# Substitutions in a minibinder against an HNH endonuclease domain-containing protein

The target was an HNH endonuclease domain-containing protein, or possibly one domain of it. Its site comprised a loop and nearby helical surfaces, which an 89-residue minibinder met with its second and fourth helices. All structures and binding effects described here were computed, and none was measured.

Target sequence: MALLKQCSYRGCRKILRDNVKFCDYHQARFELEEKERYKEYQDRRLKDKEKKKQQQFYNSDSWKRVREAVVSDYLGIDIYEYYTTGRIVQGETVHHIIELKDNWSCRLDINNLIYLTERNHRKIHAIYDKSNKDKRIMQDKLFKIINKFQNDFII

Starting binder: MEELKRKLRKMIRSAGSGDFDDKLAEFYVDAYLAAKRGMSAEELEELARYVREAKNDPSYSEELKEILESIEDMVLDLAARQKRRERRR

The two are predicted to dock like this:
Amino acid sequence: MALLKQCSYRGCRKILRDNVKFCDYHQARFELEEKERYKEYQDRRLKDKEKKKQQQFYNSDSWKRVREAVVSDYLGIDIYEYYTTGRIVQGETVHHIIELKDNWSCRLDINNLIYLTERNHRKIHAIYDKSNKDKRIMQDKLFKIINKFQNDFII
Amino acid sequence: MEELKRKLRKMIRSAGSGDFDDKLAEFYVDAYLAAKRGMSAEELEELARYVREAKNDPSYSEELKEILESIEDMVLDLAARQKRRERRR
């Protein structure tokens, strides 16, 4: 017995013979869409794994030790604010200038760390998110600010 | 100086273990503080050479080599800062 059915893809009117769900065109499209969906699942799984790794790092005693050294070295102030506005404000968070996702090996490198207010931390992340070019320009600026601070406050 | 070299080797031996990050953090902080407490530019340059020689061991993982490269760069930067301080007098 031969059964006829319509291609199951939305809007397709092609009539098919036995045991196939899609016409040749929509079968290829379905397979491509399945590959894309699997890739999206894999990408989400990797992002979740990376977030967990960073969370564990930020809770670690090794991070707390390095963070305390950095806060003390910057005298507890946001030096980005100091060099951009002249104001002396207490910092709140230590920022990785080169982000953990981009270079895990530098996670404890004191020279990659700057102490900031949360407001400036959010501003800098917003700039990083604009483009890779803007990110690199801001990173270079932050490294220059660190160098200037070390020169100005040599004890 | 010999204490910092010993700590570096202790950190390297802990690669792959659960206390590696603790040893790494200890070394970073102690080297940074030693430079601030007056370790000479010559001593810091010697430490950087020691790190560079350790970095060249082909048996080390790529991650360990990257960390040692980062450490070498930090120590060289500290040496340069100390050299400027020594010249101001």

At the start, the binder's second helix touched the target's Ser62, Arg65, Val66, Ala69 and Asp73, along with the loop from Ser105 to Asn111. The fourth helix also met that loop, then reached the target's Gln150, Asn151 and Ile154.

## Phenylalanine in place of Leu24, leucine in place of Glu26

The first mutant changed the binder's Leu24, which rested against the target's Leu108, and Glu26, which grazed the target's Arg65. What the pair did to predicted binding, relative to the starting design, was reduce it.

The mutant could not be placed reliably on the target. The ring may have crowded Leu108, or the loss of an acid near Arg65 may have mattered, but the two effects could not be separated.

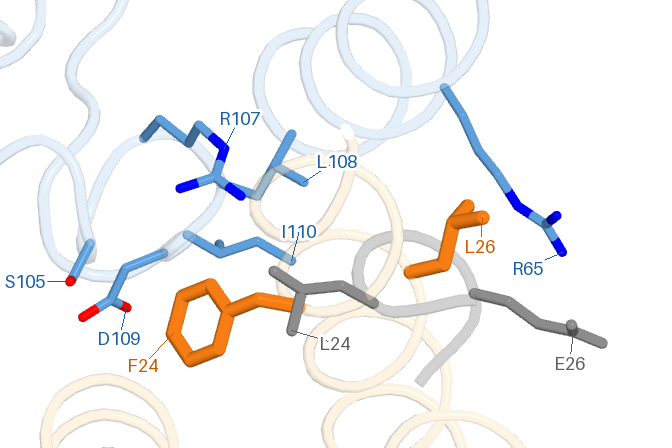
Phe24 and Leu26, overlaid on the earlier pose near the target's Leu108 and Arg65, with old side chains gray, new ones orange and target residues blue. In every panel, a dashed line is a polar contact in that particular model; a bond that most other predictions lack is treated as absent in the text.

## Arginine in place of Tyr28

The binder's Tyr28 lay against Leu108 and Asp109 of the target loop. Swapped into the running best, still the starting design, arginine did not appreciably alter predicted binding and was not kept.

Arg28 touched the same residues, adding a salt bridge to Asp109 and a hydrogen bond to the Leu108 backbone. The binder's Arg85 also gained a hydrogen bond to the backbone of the target's Ile155. These polar gains may only have offset the lost ring and the cost of stripping water from charged groups.

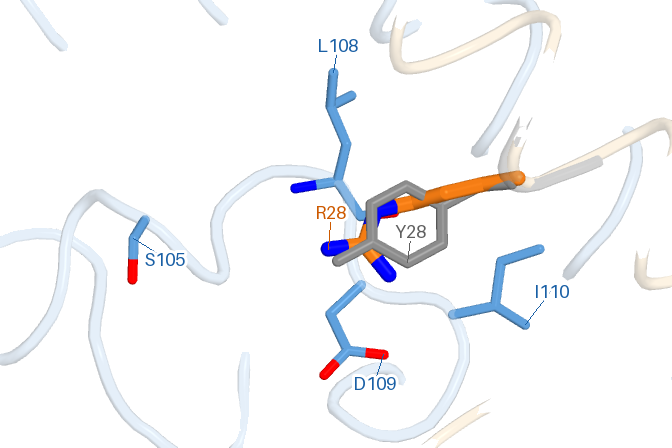
Arginine in place of Tyr28, beside the target's Leu108 and Asp109.

## Threonine in place of Asp21

The binder's Asp21 formed a salt bridge with the target's Arg107 and touched Leu108. The binder bearing threonine here underperformed the running best in the predictions.

No dependable pose emerged. Threonine has no charge to offer arginine, so losing the salt bridge was a plausible cause.

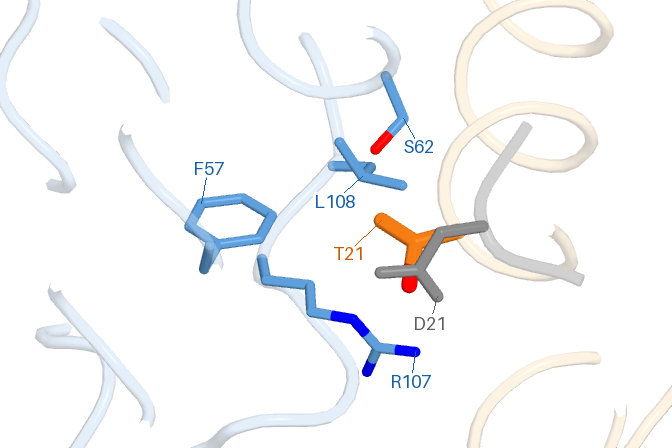
Threonine in place of Asp21, overlaid on the earlier pose near the target's Arg107 and Leu108.

## Glutamate in place of Phe20

The binder's Phe20 only brushed the target's Arg107. What glutamate did to modelled binding was essentially nothing, and the starting design remained the running best.

Glu20 made no lasting target contact, despite the potential charge match. Elsewhere, the binder's Asp77 gained a hydrogen bond to the target's Asn111, and its Arg81 met the target's Ile110 and formed a salt bridge with Asp73, without net benefit. The phenyl ring had apparently contributed little.

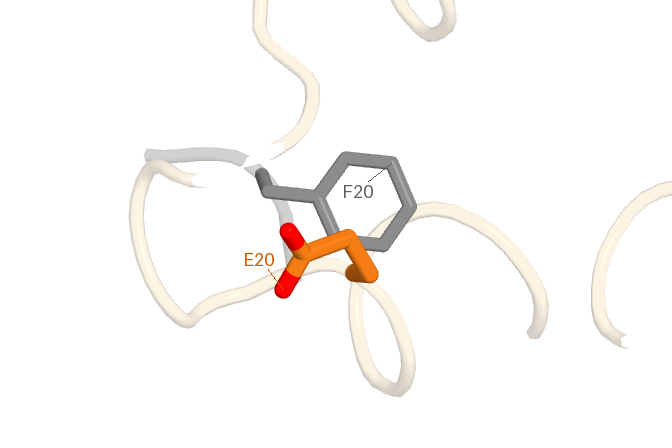
Glutamate in place of Phe20, with the old binder overlaid on the new pose and no target residue near enough to draw.

## Valine in place of Ser70

The binder's Ser70, on the fourth helix, made a hydrogen bond to the target's Asp109. Swapped into the running best, valine greatly boosted predicted binding, and this mutant became the new running best.

Val70 gave up the hydrogen bond but nestled against the target's Ser105, Cys106 and Asp109. Its methyl groups probably filled space that serine had left open. Even beside polar residues, a close nonpolar fit can be worth more than a hydrogen bond that competes with water.

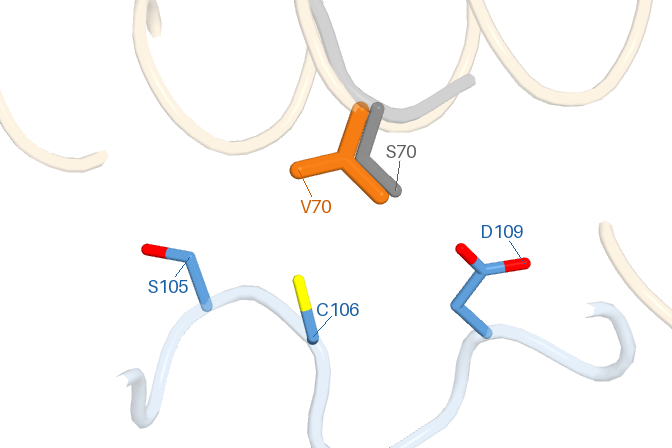
Valine in place of Ser70, with the target's Ser105, Cys106 and Asp109.

## Valine in place of Tyr28

In the Val70 design, the binder's Tyr28 covered the target's Leu108, Asp109 and Ile110. The binder bearing valine at position 28 was predicted to perform like the running best, so tyrosine stayed.

Val28 retained contact with Ile110 alone. Together with the arginine result, this suggested that the aromatic ring was dispensable in these designs.

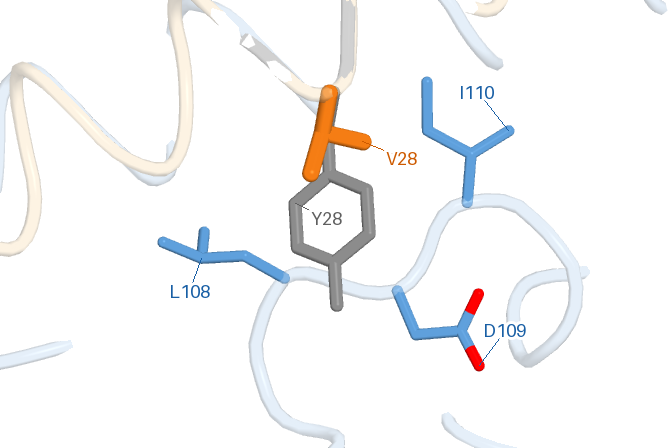
Valine in place of Tyr28, near the target's Leu108, Asp109 and Ile110.

## Isoleucine in place of Glu26, asparagine in place of Glu66

The binder's Glu26 leaned on the target's Arg65, and its Glu66 made a hydrogen bond to the target's Ser105. What the double substitution did to computed binding was reduce it sharply.

The complex had no trustworthy pose. Both changes removed negative charge near a site containing Arg65 and Arg107, and the shorter asparagine may not have reached Ser105. Both mutants that made position 26 nonpolar fared worse, but each carried a second substitution, so its role remained uncertain.

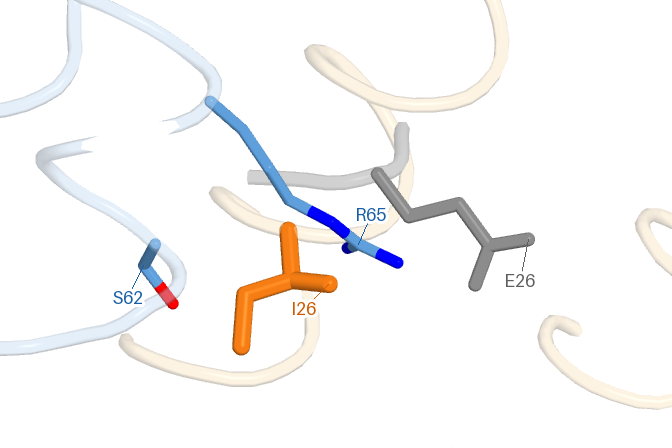
Isoleucine in place of Glu26, near the target's Ser62 and Arg65.

## Leucine in place of Met74

The binder's Met74 made only glancing contact with the target's Asp109 and Asn111. Swapped into the running best, leucine severely impaired predicted binding.

Leu74 touched those residues just as lightly. The binder's Arg81 gained a hydrogen bond to the target's Gln150, but its Tyr28 lost the target's Ile110 and its Val70 lost Cys106. Leucine's shape may have shifted how the helices sat on the loop, although the local contacts did not explain so large a drop.

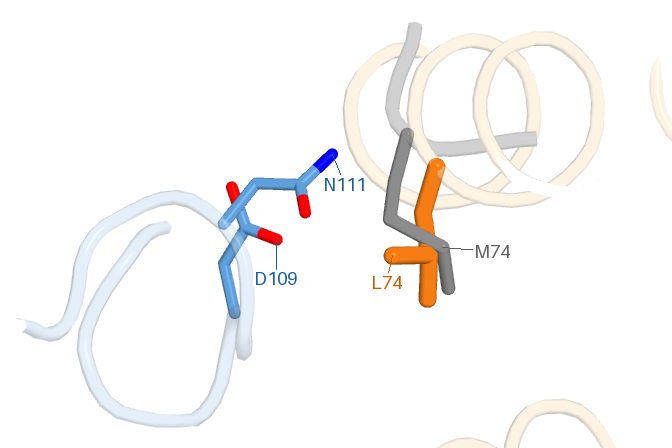
Leucine in place of Met74, near the target's Asp109 and Asn111.

## Isoleucine in place of Leu24

The binder's Leu24 sat against the target's Leu108. The binder bearing isoleucine here was predicted to underperform the running best.

Ile24 still met Leu108, but again Tyr28 parted from the target's Ile110 and Val70 from Cys106. Isoleucine branches closer to the backbone than leucine, and the altered shape may have disturbed the fit along the loop.

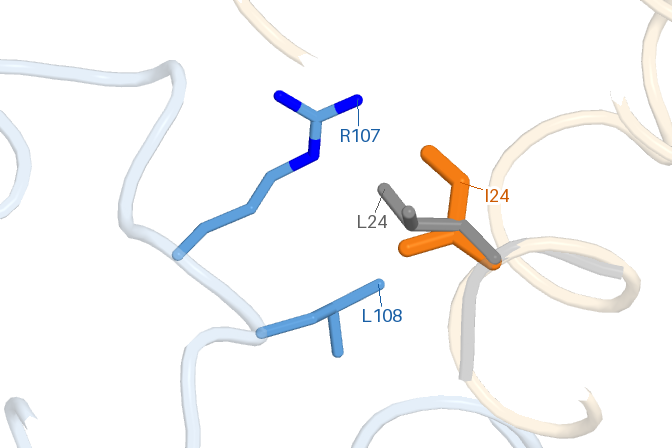
Isoleucine in place of Leu24, beside the target's Arg107 and Leu108.

## Leucine in place of Asp77, tryptophan in place of Arg81

The binder's Asp77 skimmed the target's Asn111, while its Arg81 made a hydrogen bond to Asn111 and lay against Gln150. What this pair did to predicted binding was improve it, and both substitutions joined Val70 in the running best.

Leu77 settled against Asn111. Trp81 gave up the Asn111 hydrogen bond, lay across the target's Ile146 and Gln150, and made a hydrogen bond to Asn147. An indole offers a broad nonpolar face and a hydrogen-bond donor, which probably suited this mixed surface. Neither substitution was tested alone, so the credit belonged to the pair.

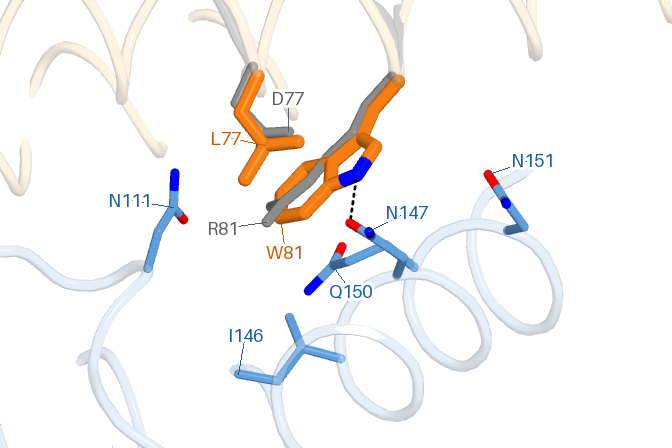
Leucine in place of Asp77 and tryptophan in place of Arg81, with the target's Asn111, Ile146, Asn147 and Gln150.

## Tryptophan in place of Phe20

The binder's Phe20 still had only marginal contact with the target's Arg107. Swapped into the running best, tryptophan was predicted to impair binding severely.

No reliable placement was found. Since glutamate had been tolerated earlier, added bulk was a likelier cause than the loss of phenylalanine, perhaps through crowding of the neighboring Asp21 and its salt bridge to the target's Arg107.

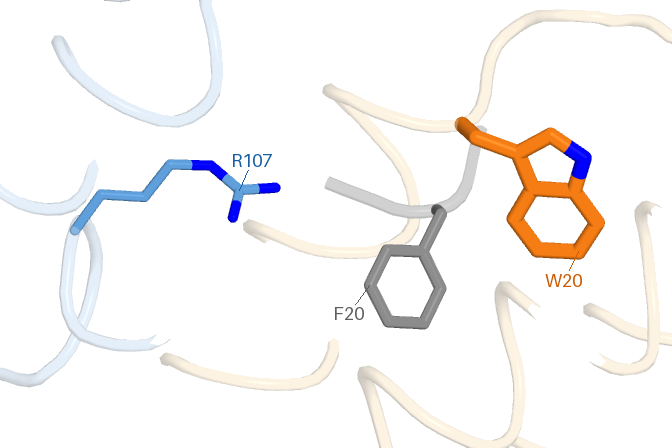
Tryptophan in place of Phe20, near the target's Arg107.

## Aspartate in place of Ile67

The binder's Ile67 pressed against the target's Ser105. The binder bearing aspartate here fell far short of the running best in the predictions.

Its position on the target was left uncertain. A short, charged side chain probably could not replace isoleucine's nonpolar surface, and may also have destabilized the binder's helix.

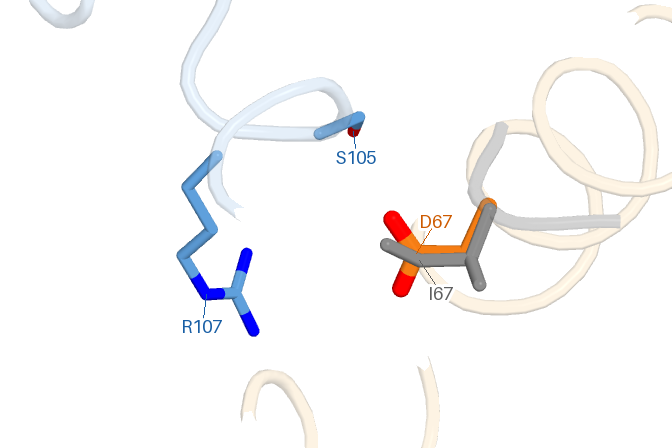
Aspartate in place of Ile67, overlaid on the earlier pose near the target's Ser105 and Arg107.

## Phenylalanine in place of Met74

With Leu77 and Trp81 present, the binder's Met74 rested on the target's Asn111. What phenylalanine did to modelled binding was improve it, and Phe74 was carried into the running best.

The ring lay against the target's Ile110 instead, and the binder's Glu26 gained contact with the target's Arg65. Phenylalanine probably reached a nonpolar partner that neither methionine nor leucine had engaged. Shape and reach seemed to matter beyond hydrophobicity, though leucine had been tried in an earlier background.

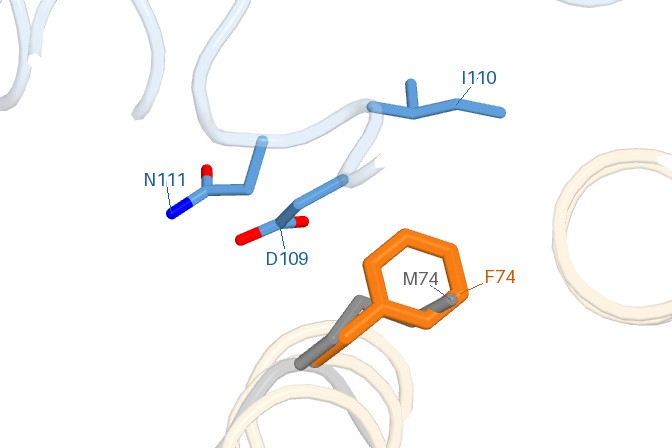
Phenylalanine in place of Met74, with the target's Asp109, Ile110 and Asn111.

## Alanine in place of Ser40

Ser40 lay in a binder loop and had no persistent target contact. Swapped into the running best, alanine left predicted binding about the same and was not kept.

Ala40 also stayed clear of the target, as might be expected of a small change away from the interface. The binder's Trp81 lost contact with the target's Ile146 at no evident cost.

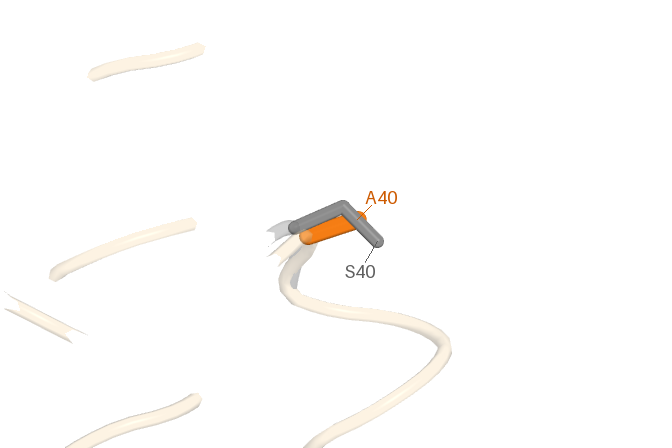
Alanine in place of Ser40, with no target residue near enough to draw.

## Isoleucine in place of Tyr28

The binder's Tyr28 still spanned the target's Leu108, Asp109 and Ile110. The binder bearing isoleucine here underperformed the running best in predicted binding.

Ile28 kept Leu108 and Ile110 but lost Asp109. That loss was not a sufficient explanation, since valine had lost it too without penalty. The later background, with Phe74 also against Ile110, may have been less forgiving, but the contacts did not settle the matter.

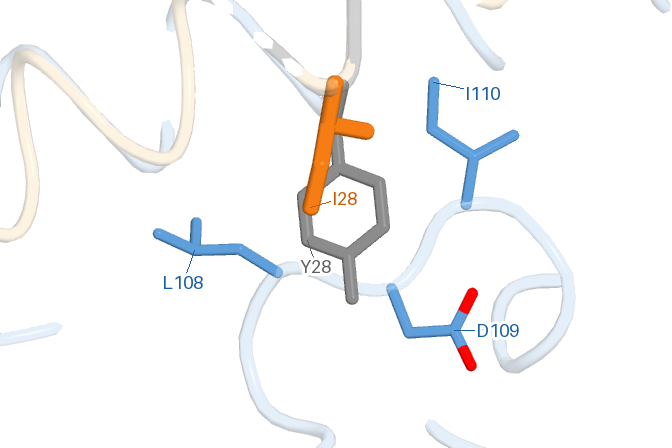
Isoleucine in place of Tyr28, near the target's Leu108, Asp109 and Ile110.

## The final design

The best design carried valine in place of Ser70, phenylalanine in place of Met74, leucine in place of Asp77 and tryptophan in place of Arg81, all on the fourth helix. It was predicted to bind far better than the starting design, and its interface was modelled with confidence.

Final binder: MEELKRKLRKMIRSAGSGDFDDKLAEFYVDAYLAAKRGMSAEELEELARYVREAKNDPSYSEELKEILEVIEDFVLLLAAWQKRRERRR

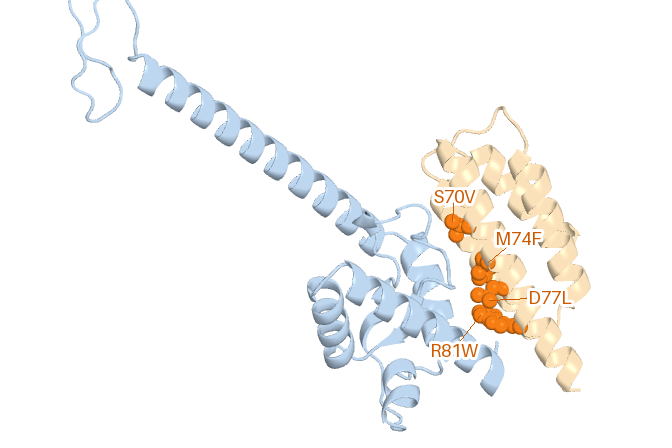
The final complex, with the target pale blue, the binder pale orange and the side chains that differ from the start as orange spheres.

## What this target wants from a binder

The predictions favored a well-fitted nonpolar face on the binder's fourth helix. That meant a compact valine at 70 against the target's Cys106 and Asp109, an aromatic ring at 74 against Ile110, and leucine at 77 paired with tryptophan at 81 against Asn111 and the helix bearing Ile146, Asn147 and Gln150.

They also favored keeping the binder's Asp21 opposite the target's Arg107, Leu24 against Leu108 and Ile67 against Ser105. Keeping Glu26 and Glu66 looked prudent, on evidence from double substitutions only. Position 28 tolerated arginine and valine in earlier designs, but neither bettered tyrosine. The binder's Ala25, Val29, Tyr32 and Lys36 held the target helix from Ser62 to Asp73, and its Arg84, Arg85 and Arg88 met the target's C-terminal end, though none of these was tested.

The predictions argued against tryptophan at 20, threonine at 21, aspartate at 67, isoleucine at 24 or 28, and leucine at 74. Extra polar contacts alone brought no predicted gain, and added nonpolar surface appeared to help only where its shape matched the target.